The target is SpoVG, a putative septation protein from bacteria. The site spans a β-strand near its N-terminus and a neighbouring helix, and mixes hydrophobic side chains with acidic ones.

Target sequence: MEITEVSITPLEESRLKAYVNITFDEVFVIHGLRVIQGNHGMFVSMPARRLPDGSYKDIAHPITNAFRLKIQQVVLDAYKEIISENTLEKTEDQKQENVAVQ

Starting binder, a 117-residue nanobody: QVQLQESGGGLVQPGGSLRLSCAASGSNTNFDLMGWYRQAPGKQRELVAAIWSNGLRLYADSVKGRFTISRDNAKNTVYLQMNSLKPEDTAVYYCTARQPGKEGLYWGQGTQVTVSS

In silico complex, binder last:
Amino acid sequence: MEITEVSITPLEESRLKAYVNITFDEVFVIHGLRVIQGNHGMFVSMPARRLPDGSYKDIAHPITNAFRLKIQQVVLDAYKEIISENTLEKTEDQKQENVAVQ
Amino acid sequence: QVQLQESGGGLVQPGGSLRLSCAASGSNTNFDLMGWYRQAPGKQRELVAAIWSNGLRLYADSVKGRFTISRDNAKNTVYLQMNSLKPEDTAVYYCTARQPGKEGLYWGQGTQVTVSS
Repeated sequence: MEITEVSITPLEESRLKAYVNITFDEVFVIHGLRVIQGNHGMFVSMPARRLPDGSYKDIAHPITNAFRLKIQQVVLDAYKEIISENTLEKTEDQKQENVAVQ
Repeated sequence: QVQLQESGGGLVQPGGSLRLSCAASGSNTNFDLMGWYRQAPGKQRELVAAIWSNGLRLYADSVKGRFTISRDNAKNTVYLQMNSLKPEDTAVYYCTARQPGKEGLYWGQGTQVTVSS
């Protein structure tokens, strides 16, 4: 089972960084994954429903640790590209000294 | 040492289509990731789409369903098919490429896309 497409909607929040959709094998999409800023780095949470007792249960999740790590690696690599500091030009609010003459 | 050359930009009416191409050349063109960024006047540069060497695709939400990224690994070329173009798509479009294990991107010179009546 291969991840074939990722869609990311970034947010301007301290902990919830993005909503994510993942397409598998070109034929099946899961909505409602999230990129979360945790205390030890960012991680990917699965779509979940709230139970009557106030706890949460994943409505879709990987059943192996290897596939869970694959999803996280793919999504976080994609998130890095979406929020990218990978520009050639600096658009800094505080370092505006030299880019004007192009 | 890598060079990226974009082509296919131009002026098009709203609802129209364009196809961008970017060919990579140089001493090491083994890329695990190729993609497209764009920058409109007065805005920050943003990712439009990216494609990994294994075929995984990433799209910005604003272009999903309208743009399609593809690549030809044998030609070291990435393509962006842009359909249903809107004035908001007006920007300089930059091709990018990343080598395996590297953090940085190589960048092309950019090609102008203008969507206007």

Residues are numbered sequentially along each chain, not by an antibody scheme. All structures and binding effects described here are computed predictions, not measurements.

In the starting model, binder CDR2 residues Arg57 and Tyr59 form backbone hydrogen bonds with the target strand, while Leu56 and Leu58 reach both strand and helix. The helix's acidic Asp77 and Glu81 meet the binder's Leu33, Tyr37, Leu47, Trp52 and Arg98. Each mutant is made by editing the current lead, the best binder so far, which at first is the starting design.

## Mutant 1: R98P

Here R98P is examined, replacing a CDR3 arginine that forms salt bridges with target Asp77 and Glu81. Predicted binding is greatly diminished, and the edit is dropped. The model cannot place the mutant reliably. Proline removes the positive charge facing the helix and restricts the loop's backbone, and either could account for the loss.

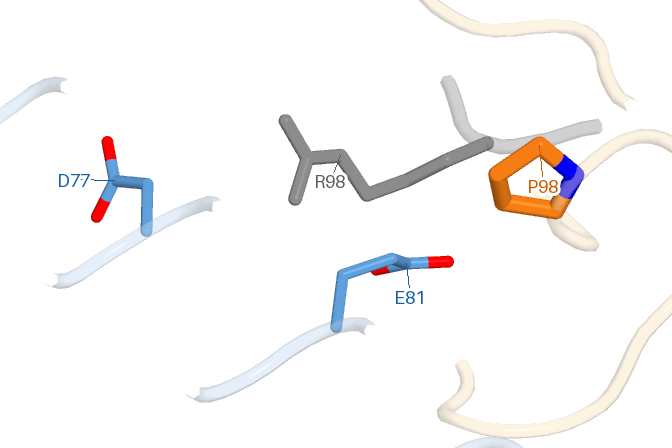
R98P, with the old side chain in gray, the new one in orange, and target Asp77 and Glu81 in blue. Each close-up shows one of several predicted models, with close polar atoms joined by dashes; the discussion ignores those that don't recur across predictions.

## Mutant 2: L58F

L58F puts an aromatic ring in place of a CDR2 leucine nestled among target Val6, Ile8, Ala78 and Ile82. With it, the binder is predicted to bind far less tightly. No dependable binding geometry emerges, possibly because phenylalanine is too bulky for this hydrophobic patch between strand and helix. Leu58 stays.

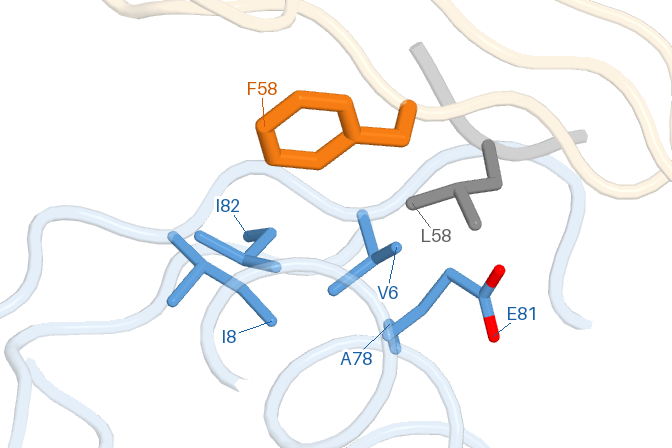
L58F beside target Val6, Ile8, Ala78, Glu81 and Ile82.

## Mutant 3: K102E

K102E reverses the charge of a CDR3 lysine with no consistent target contact. Engineered into the current lead, it roughly preserves predicted binding. The binder shifts and its new Glu102 forms a salt bridge with target Lys90, but a pairing with a target loop may gain too little to matter. The edit is not kept.

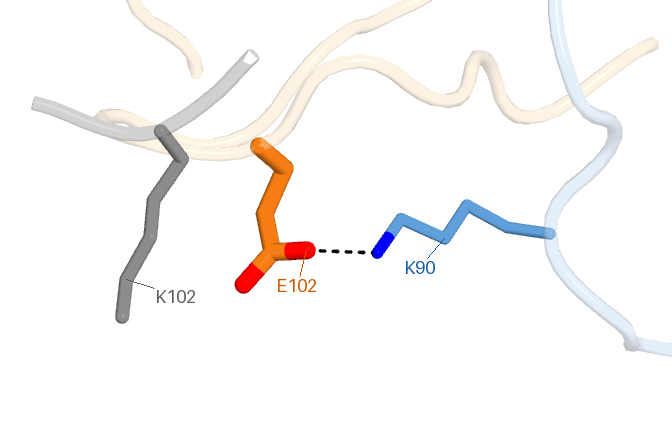
K102E beside target Lys90.

## Mutant 4: L58I

The binder is changed by L58I, at the leucine touching target Val6, Ile8, Ala78 and Ile82. What follows for predicted binding is severe impairment, and the binder's placement becomes uncertain. Isoleucine matches leucine in size but branches closer to the backbone, which suggests that this patch selects for shape as well as hydrophobicity. The current lead stands.

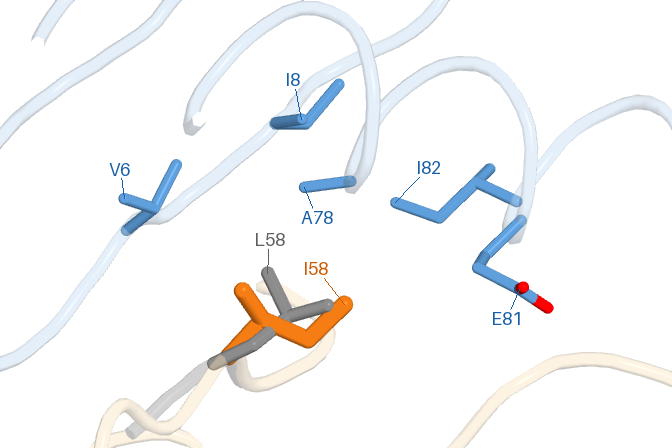
L58I with target Val6, Ile8, Ala78, Glu81 and Ile82.

## Mutant 5: L56Y and R57N

L56Y and R57N change adjacent CDR2 residues. Leu56 rests against target Ile3, Thr4, Glu5 and Val74, while Arg57 bonds to the backbone of target Thr4 and Val6 and forms salt bridges with Glu5 and Glu26. Upon these edits, the complex is predicted to form far less readily, and no reliable arrangement is found. Added bulk, lost charge or both may be responsible. Neither edit is kept.

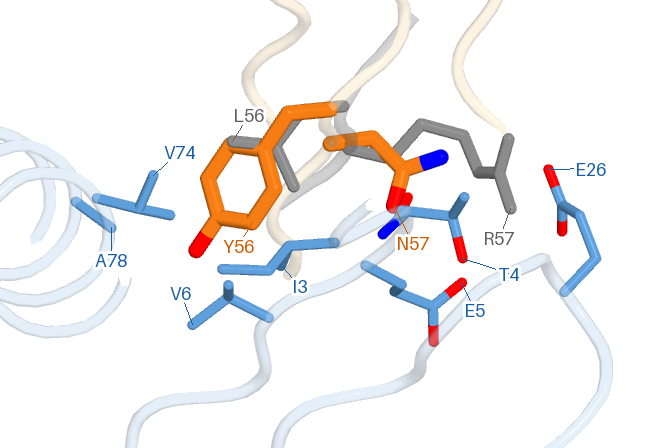
L56Y and R57N laid onto the earlier design's pose, with target residues including Ile3, Glu5, Glu26 and Val74.

## Mutant 6: R57Y

R57Y changes only the arginine that pairs with target Glu5 and Glu26. In this binder, it reduces predicted binding and is set aside. The mutant's contacts cannot be read with confidence. Tyrosine could in principle keep the backbone hydrogen bonds, but it offers the glutamates no positive charge, a likely reason for the decline.

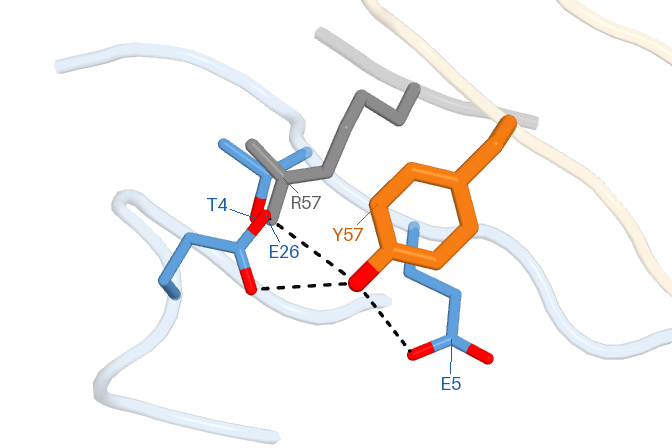
R57Y beside target Thr4, Glu5 and Glu26.

## Mutant 7: R57H

Here R57H is examined, again replacing the binder's partner for target Glu5 and Glu26. Computed binding is sharply diminished, and the model settles on no convincing complex. Histidine is shorter than arginine and mostly uncharged at neutral pH, so it probably cannot sustain the salt bridges. Arg57 stays.

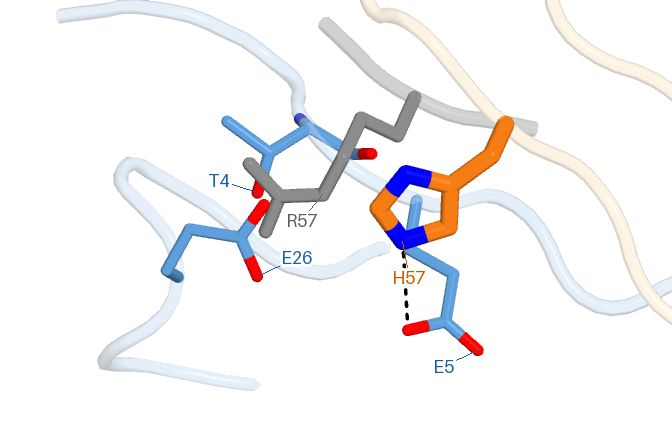
R57H with target Thr4, Glu5 and Glu26.

## Mutant 8: Y59V

Y59V shrinks a CDR2 residue that lies against target Glu5 and shares a backbone hydrogen bond with target Val6. With it, the binder is predicted to bind more tightly, and this mutant becomes the current lead.

Val59 keeps both contacts while the binder shifts. Binder Trp52 gains packing against target Glu81, as does Arg57 against target Glu5. Binder Leu47 leaves target Glu81, Leu56 leaves target Glu5, and Trp52 loses its hydrogen bond to target Asp77. Valine favors an extended backbone, so it may steady the pairing with the target strand.

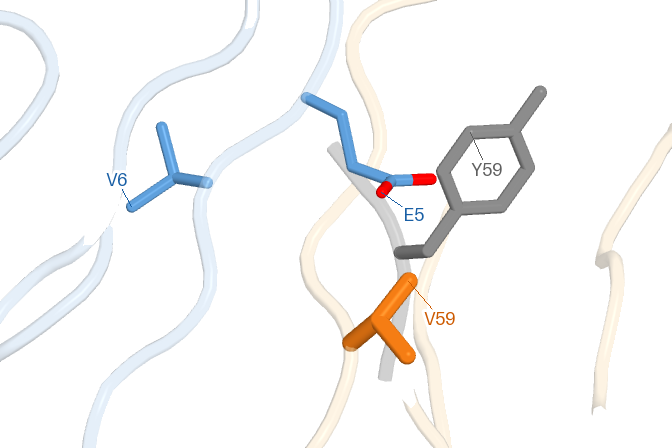
Y59V beside target Glu5 and Val6.

## Mutant 9: L33F

L33F enlarges the CDR1 leucine that touches target Glu81. Engineered into the current lead, it loosens modelled binding and is not kept. Phe33 still reaches that glutamate, but binder Trp52 no longer does, suggesting that the ring disturbs its neighbours' fit against the helix.

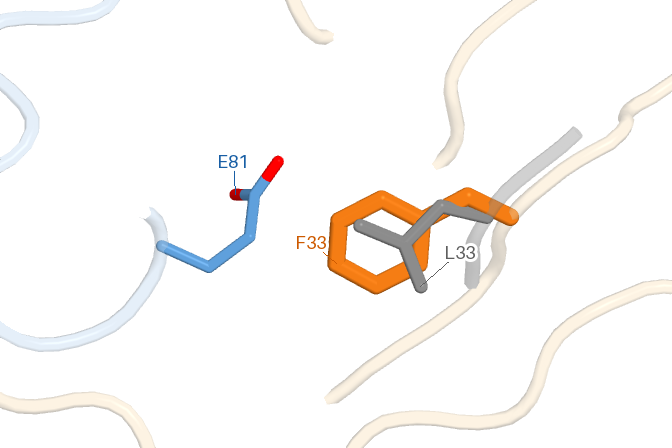
L33F beside target Glu81.

## Mutant 10: R57E

The binder is changed by R57E, at the arginine that lies along the target strand and pairs with target Glu5 and Glu26. A large impairment of predicted binding follows, with no trustworthy placement of the binder. Setting a carboxylate beside two others probably turns attraction into repulsion. The edit is discarded.

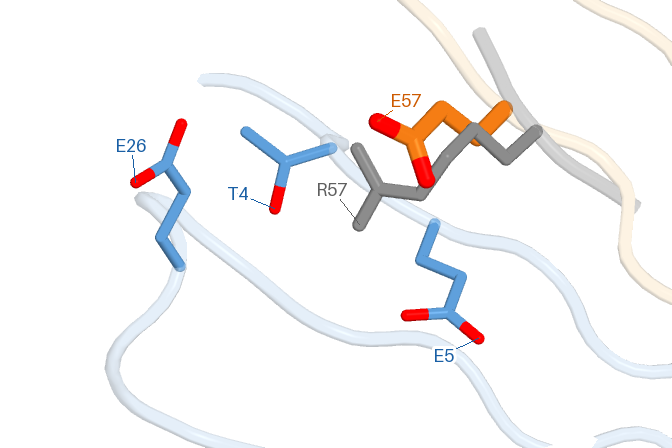
R57E beside target Thr4, Glu5 and Glu26.

## Mutant 11: Y106F

Y106F removes the hydroxyl from a CDR3 tyrosine that touches target Thr91, Asp93 and Gln94 and hydrogen-bonds to Asp93. Upon this edit, the complex is expected to form about as readily. Phe106 only grazes target Glu89, so the former contacts near the target's C-terminus seem to contribute little. The current lead is unchanged.

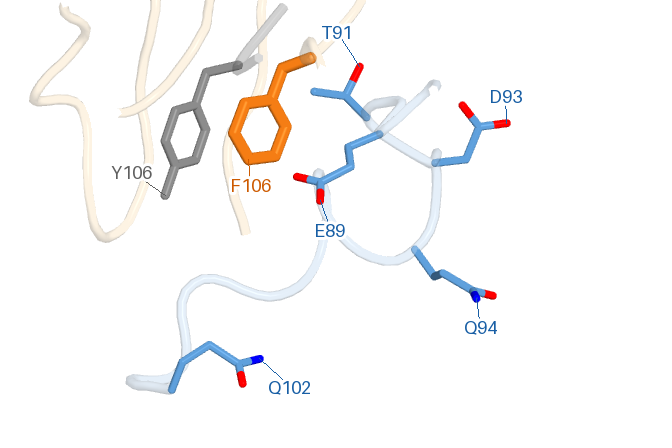
Y106F with target Glu89, Thr91, Asp93, Gln94 and Gln102.

## Mutant 12: L56I and Y106F

L56I alters the CDR2 leucine touching target Ile3, Thr4 and Val74, and Y106F again alters the tyrosine touching target Thr91, Asp93 and Gln94. In this binder, the pair boosts predicted binding, and both edits join Y59V in the current lead.

The binder repositions, with Ile56 against target Ile3 and Val74 and Phe106 making no lasting contact. Binder Leu47 returns to target Glu81, while Trp52 leaves that residue to pack against and hydrogen-bond with target Asp77. Since Y106F alone is about neutral, L56I is the likelier contributor, perhaps because β-branching suits this strand-like stretch.

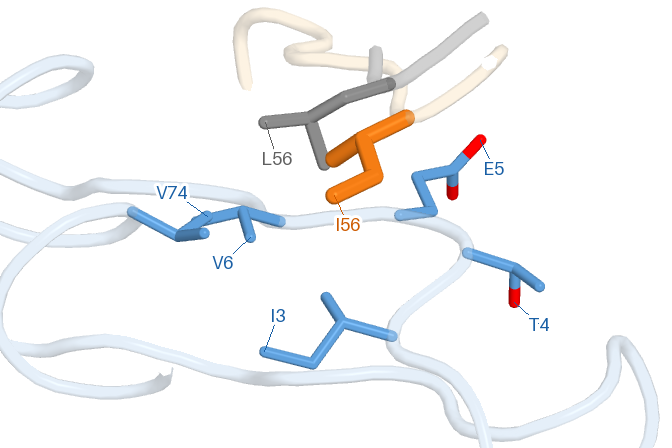
L56I with target Ile3, Thr4, Glu5, Val6 and Val74.

## Mutant 13: L33F

Here L33F is examined in the updated lead, where binder Leu33 still touches target Glu81. Predicted binding is diminished, and the leucine stays. Phe33 keeps that contact, but target Asp77 loses both its hydrogen bond from binder Trp52 and its salt bridge with binder Arg98. Again the ring appears to unsettle nearby interactions.

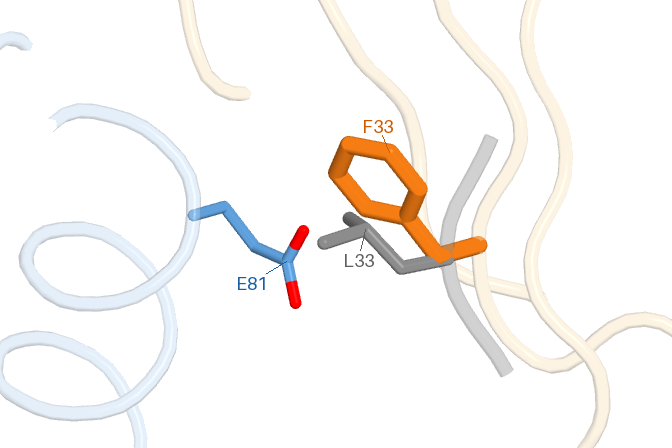
L33F with target Glu81.

## Mutant 14: R57K

R57K substitutes another positive residue for the arginine paired with target Glu5 and Glu26. With it, the binder is predicted to bind less tightly, so the edit is dropped.

In a shifted pose, Lys57 keeps the backbone bonds to target Thr4 and Val6 and the packing against Glu5, but neither salt bridge. Binder Lys64 pairs with target Glu5 instead. Charge alone seems insufficient at position 57, where arginine's longer reach and broad guanidinium group probably let it engage both glutamates.

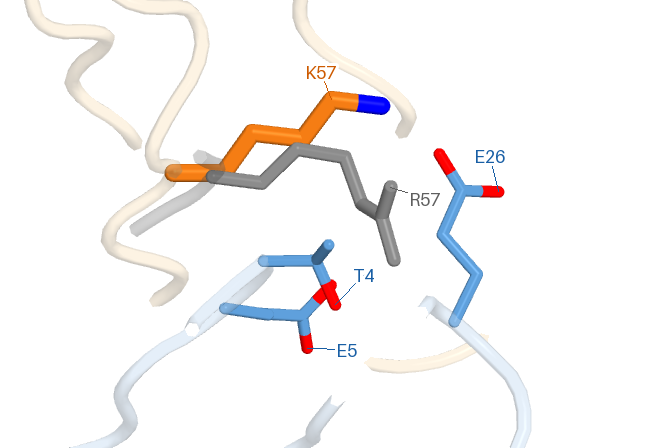
R57K beside target Thr4, Glu5 and Glu26.

## Mutant 15: R57P

R57P replaces the same arginine, whose backbone bonds to target Thr4 and Val6. Engineered into the current lead, it greatly loosens predicted binding and is rejected. The model gives no clear bound arrangement. Proline lacks both the charge and a backbone amide hydrogen, so it likely disrupts strand pairing along with the salt bridges.

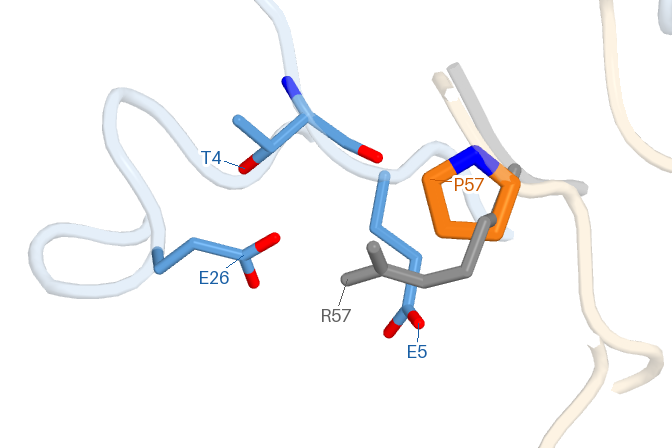
R57P laid onto the earlier design's pose, with target Thr4, Glu5 and Glu26.

## Mutant 16: L33I

The binder is changed by L33I, which reshapes the side chain touching target Glu81 without enlarging it. What follows is impairment of computed binding. Ile33 keeps the contact and binder Trp52 also reaches that glutamate, but binder Leu47 loses a contact with target Ile82. Leucine's shape may suit the surrounding packing better, though these small changes do not clearly explain the result. Leu33 stays.

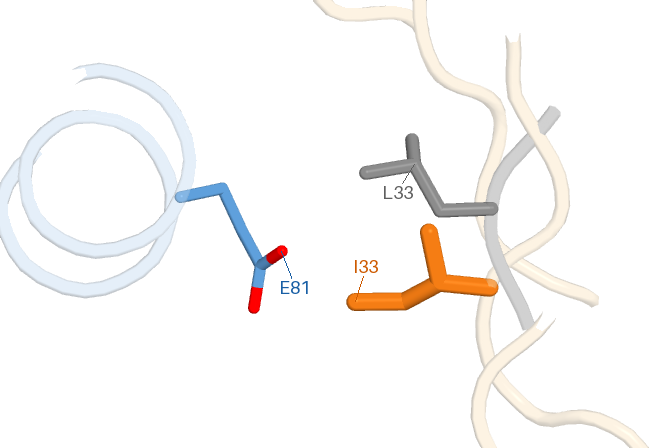
L33I beside target Glu81.

## Mutant 17: W52Y

W52Y replaces a CDR2 tryptophan that hydrogen-bonds to target Asp77 and rests against Asp77 and Ala78. Upon this edit, the complex is predicted to form more readily, and the mutant becomes the current lead.

Tyr52 keeps both interactions with target Asp77 and adds a hydrogen bond to the backbone of Ala78. As the binder shifts, its Tyr37 and Trp107 meet target Glu85, and its Leu47 leaves target Glu81. The smaller ring, with a hydroxyl that can both donate and accept hydrogen bonds, may seat better on the helix.

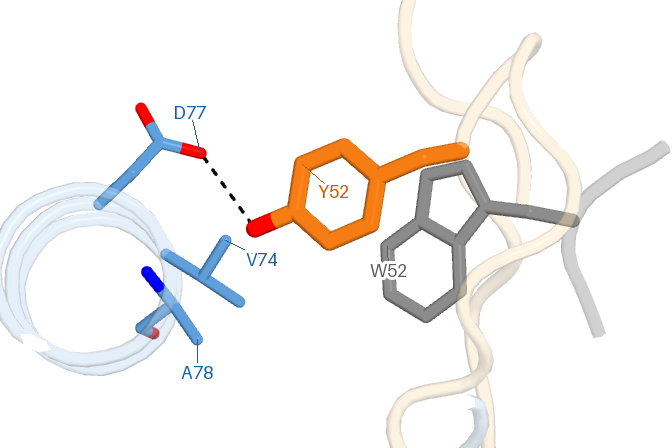
W52Y with target Val74, Asp77 and Ala78.

## Mutant 18: R57P and L58N

R57P and L58N replace the arginine that engages target Thr4, Glu5, Val6 and Glu26 and the leucine among target Val6, Ile8, Ala78 and Ile82. In this binder, they strongly reduce predicted binding, leaving the interface unresolved. Proline alone is very damaging in an earlier lead, so the effect of a polar asparagine on the hydrophobic patch cannot be separated out. Neither edit is kept.

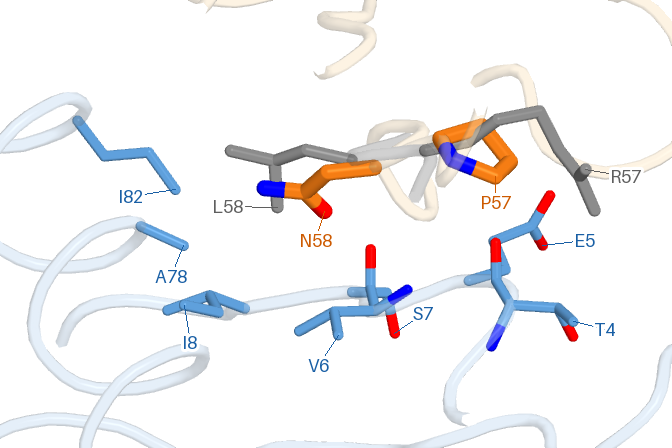
R57P and L58N laid onto the earlier design's pose, with target residues including Thr4, Glu5, Val6, Ile8, Ala78 and Ile82.

## Mutant 19: I56L

I56L restores the original leucine where binder Ile56 touches target Ile3 and Val74. Examined here alone, it diminishes predicted binding, so Ile56 stays. Leucine additionally reaches target Thr4 and Glu5, yet the binder shifts and its Tyr52 loses the hydrogen bond to target Ala78. Isoleucine's advantage may therefore lie in how it positions CDR2, despite touching less of the target.

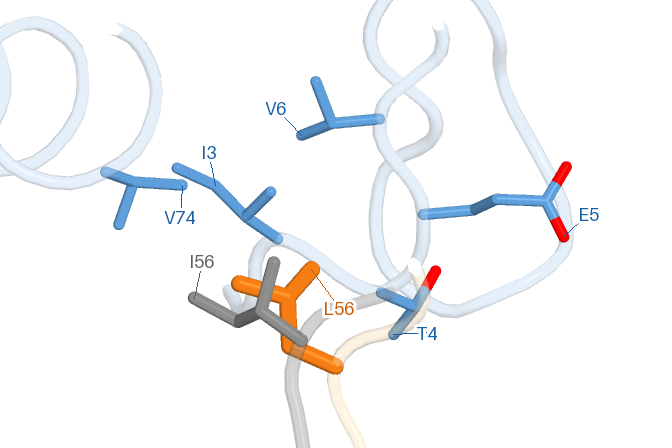
I56L with target Ile3, Thr4, Glu5, Val6 and Val74.

## The resulting design

The best design overall is mutant 17, carrying W52Y, L56I, Y59V and Y106F. It is predicted to bind far better than the starting nanobody, and its interface is modelled with confidence.

Final sequence: QVQLQESGGGLVQPGGSLRLSCAASGSNTNFDLMGWYRQAPGKQRELVAAIYSNGIRLVADSVKGRFTISRDNAKNTVYLQMNSLKPEDTAVYYCTARQPGKEGLFWGQGTQVTVSS

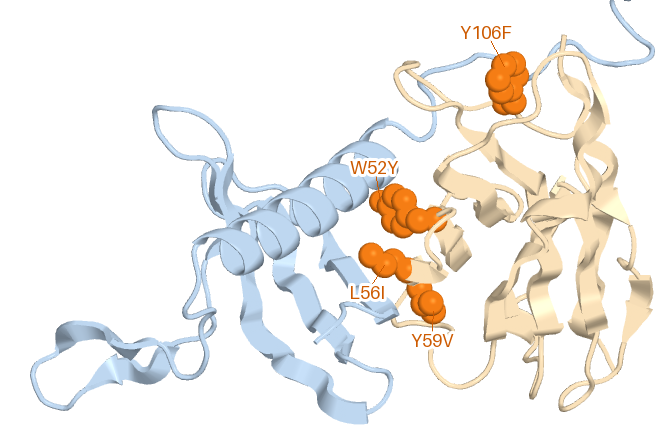
The whole final complex, with the target in pale blue, the binder in pale orange and side chains that differ from the start as orange spheres.

## What SpoVG wants from a binder

The predictions favor a CDR2 that pairs with the target strand at Thr4 and Val6, anchored by binder Arg57 and Leu58. Arginine supplies salt bridges to target Glu5 and Glu26 that even lysine does not reproduce. Leucine fits among target Val6, Ile8, Ala78 and Ile82, where isoleucine and phenylalanine both fare far worse. On either side of these anchors, the β-branched Ile56 and Val59 are preferred to the starting residues.

Against the helix, the predictions favor binder Tyr52 for hydrogen bonds to target Asp77 and Ala78, binder Leu33 for packing against target Glu81, and binder Arg98 for salt bridges to both acids, although arginine is compared there only with proline. Contacts from binder positions 102 and 106 to the target's C-terminal region appear to add little.

The changes to avoid, by these predictions, are proline at binder position 57 or 98, neutral or acidic residues at 57, and aromatic or β-branched replacements for the leucines at 33 and 58.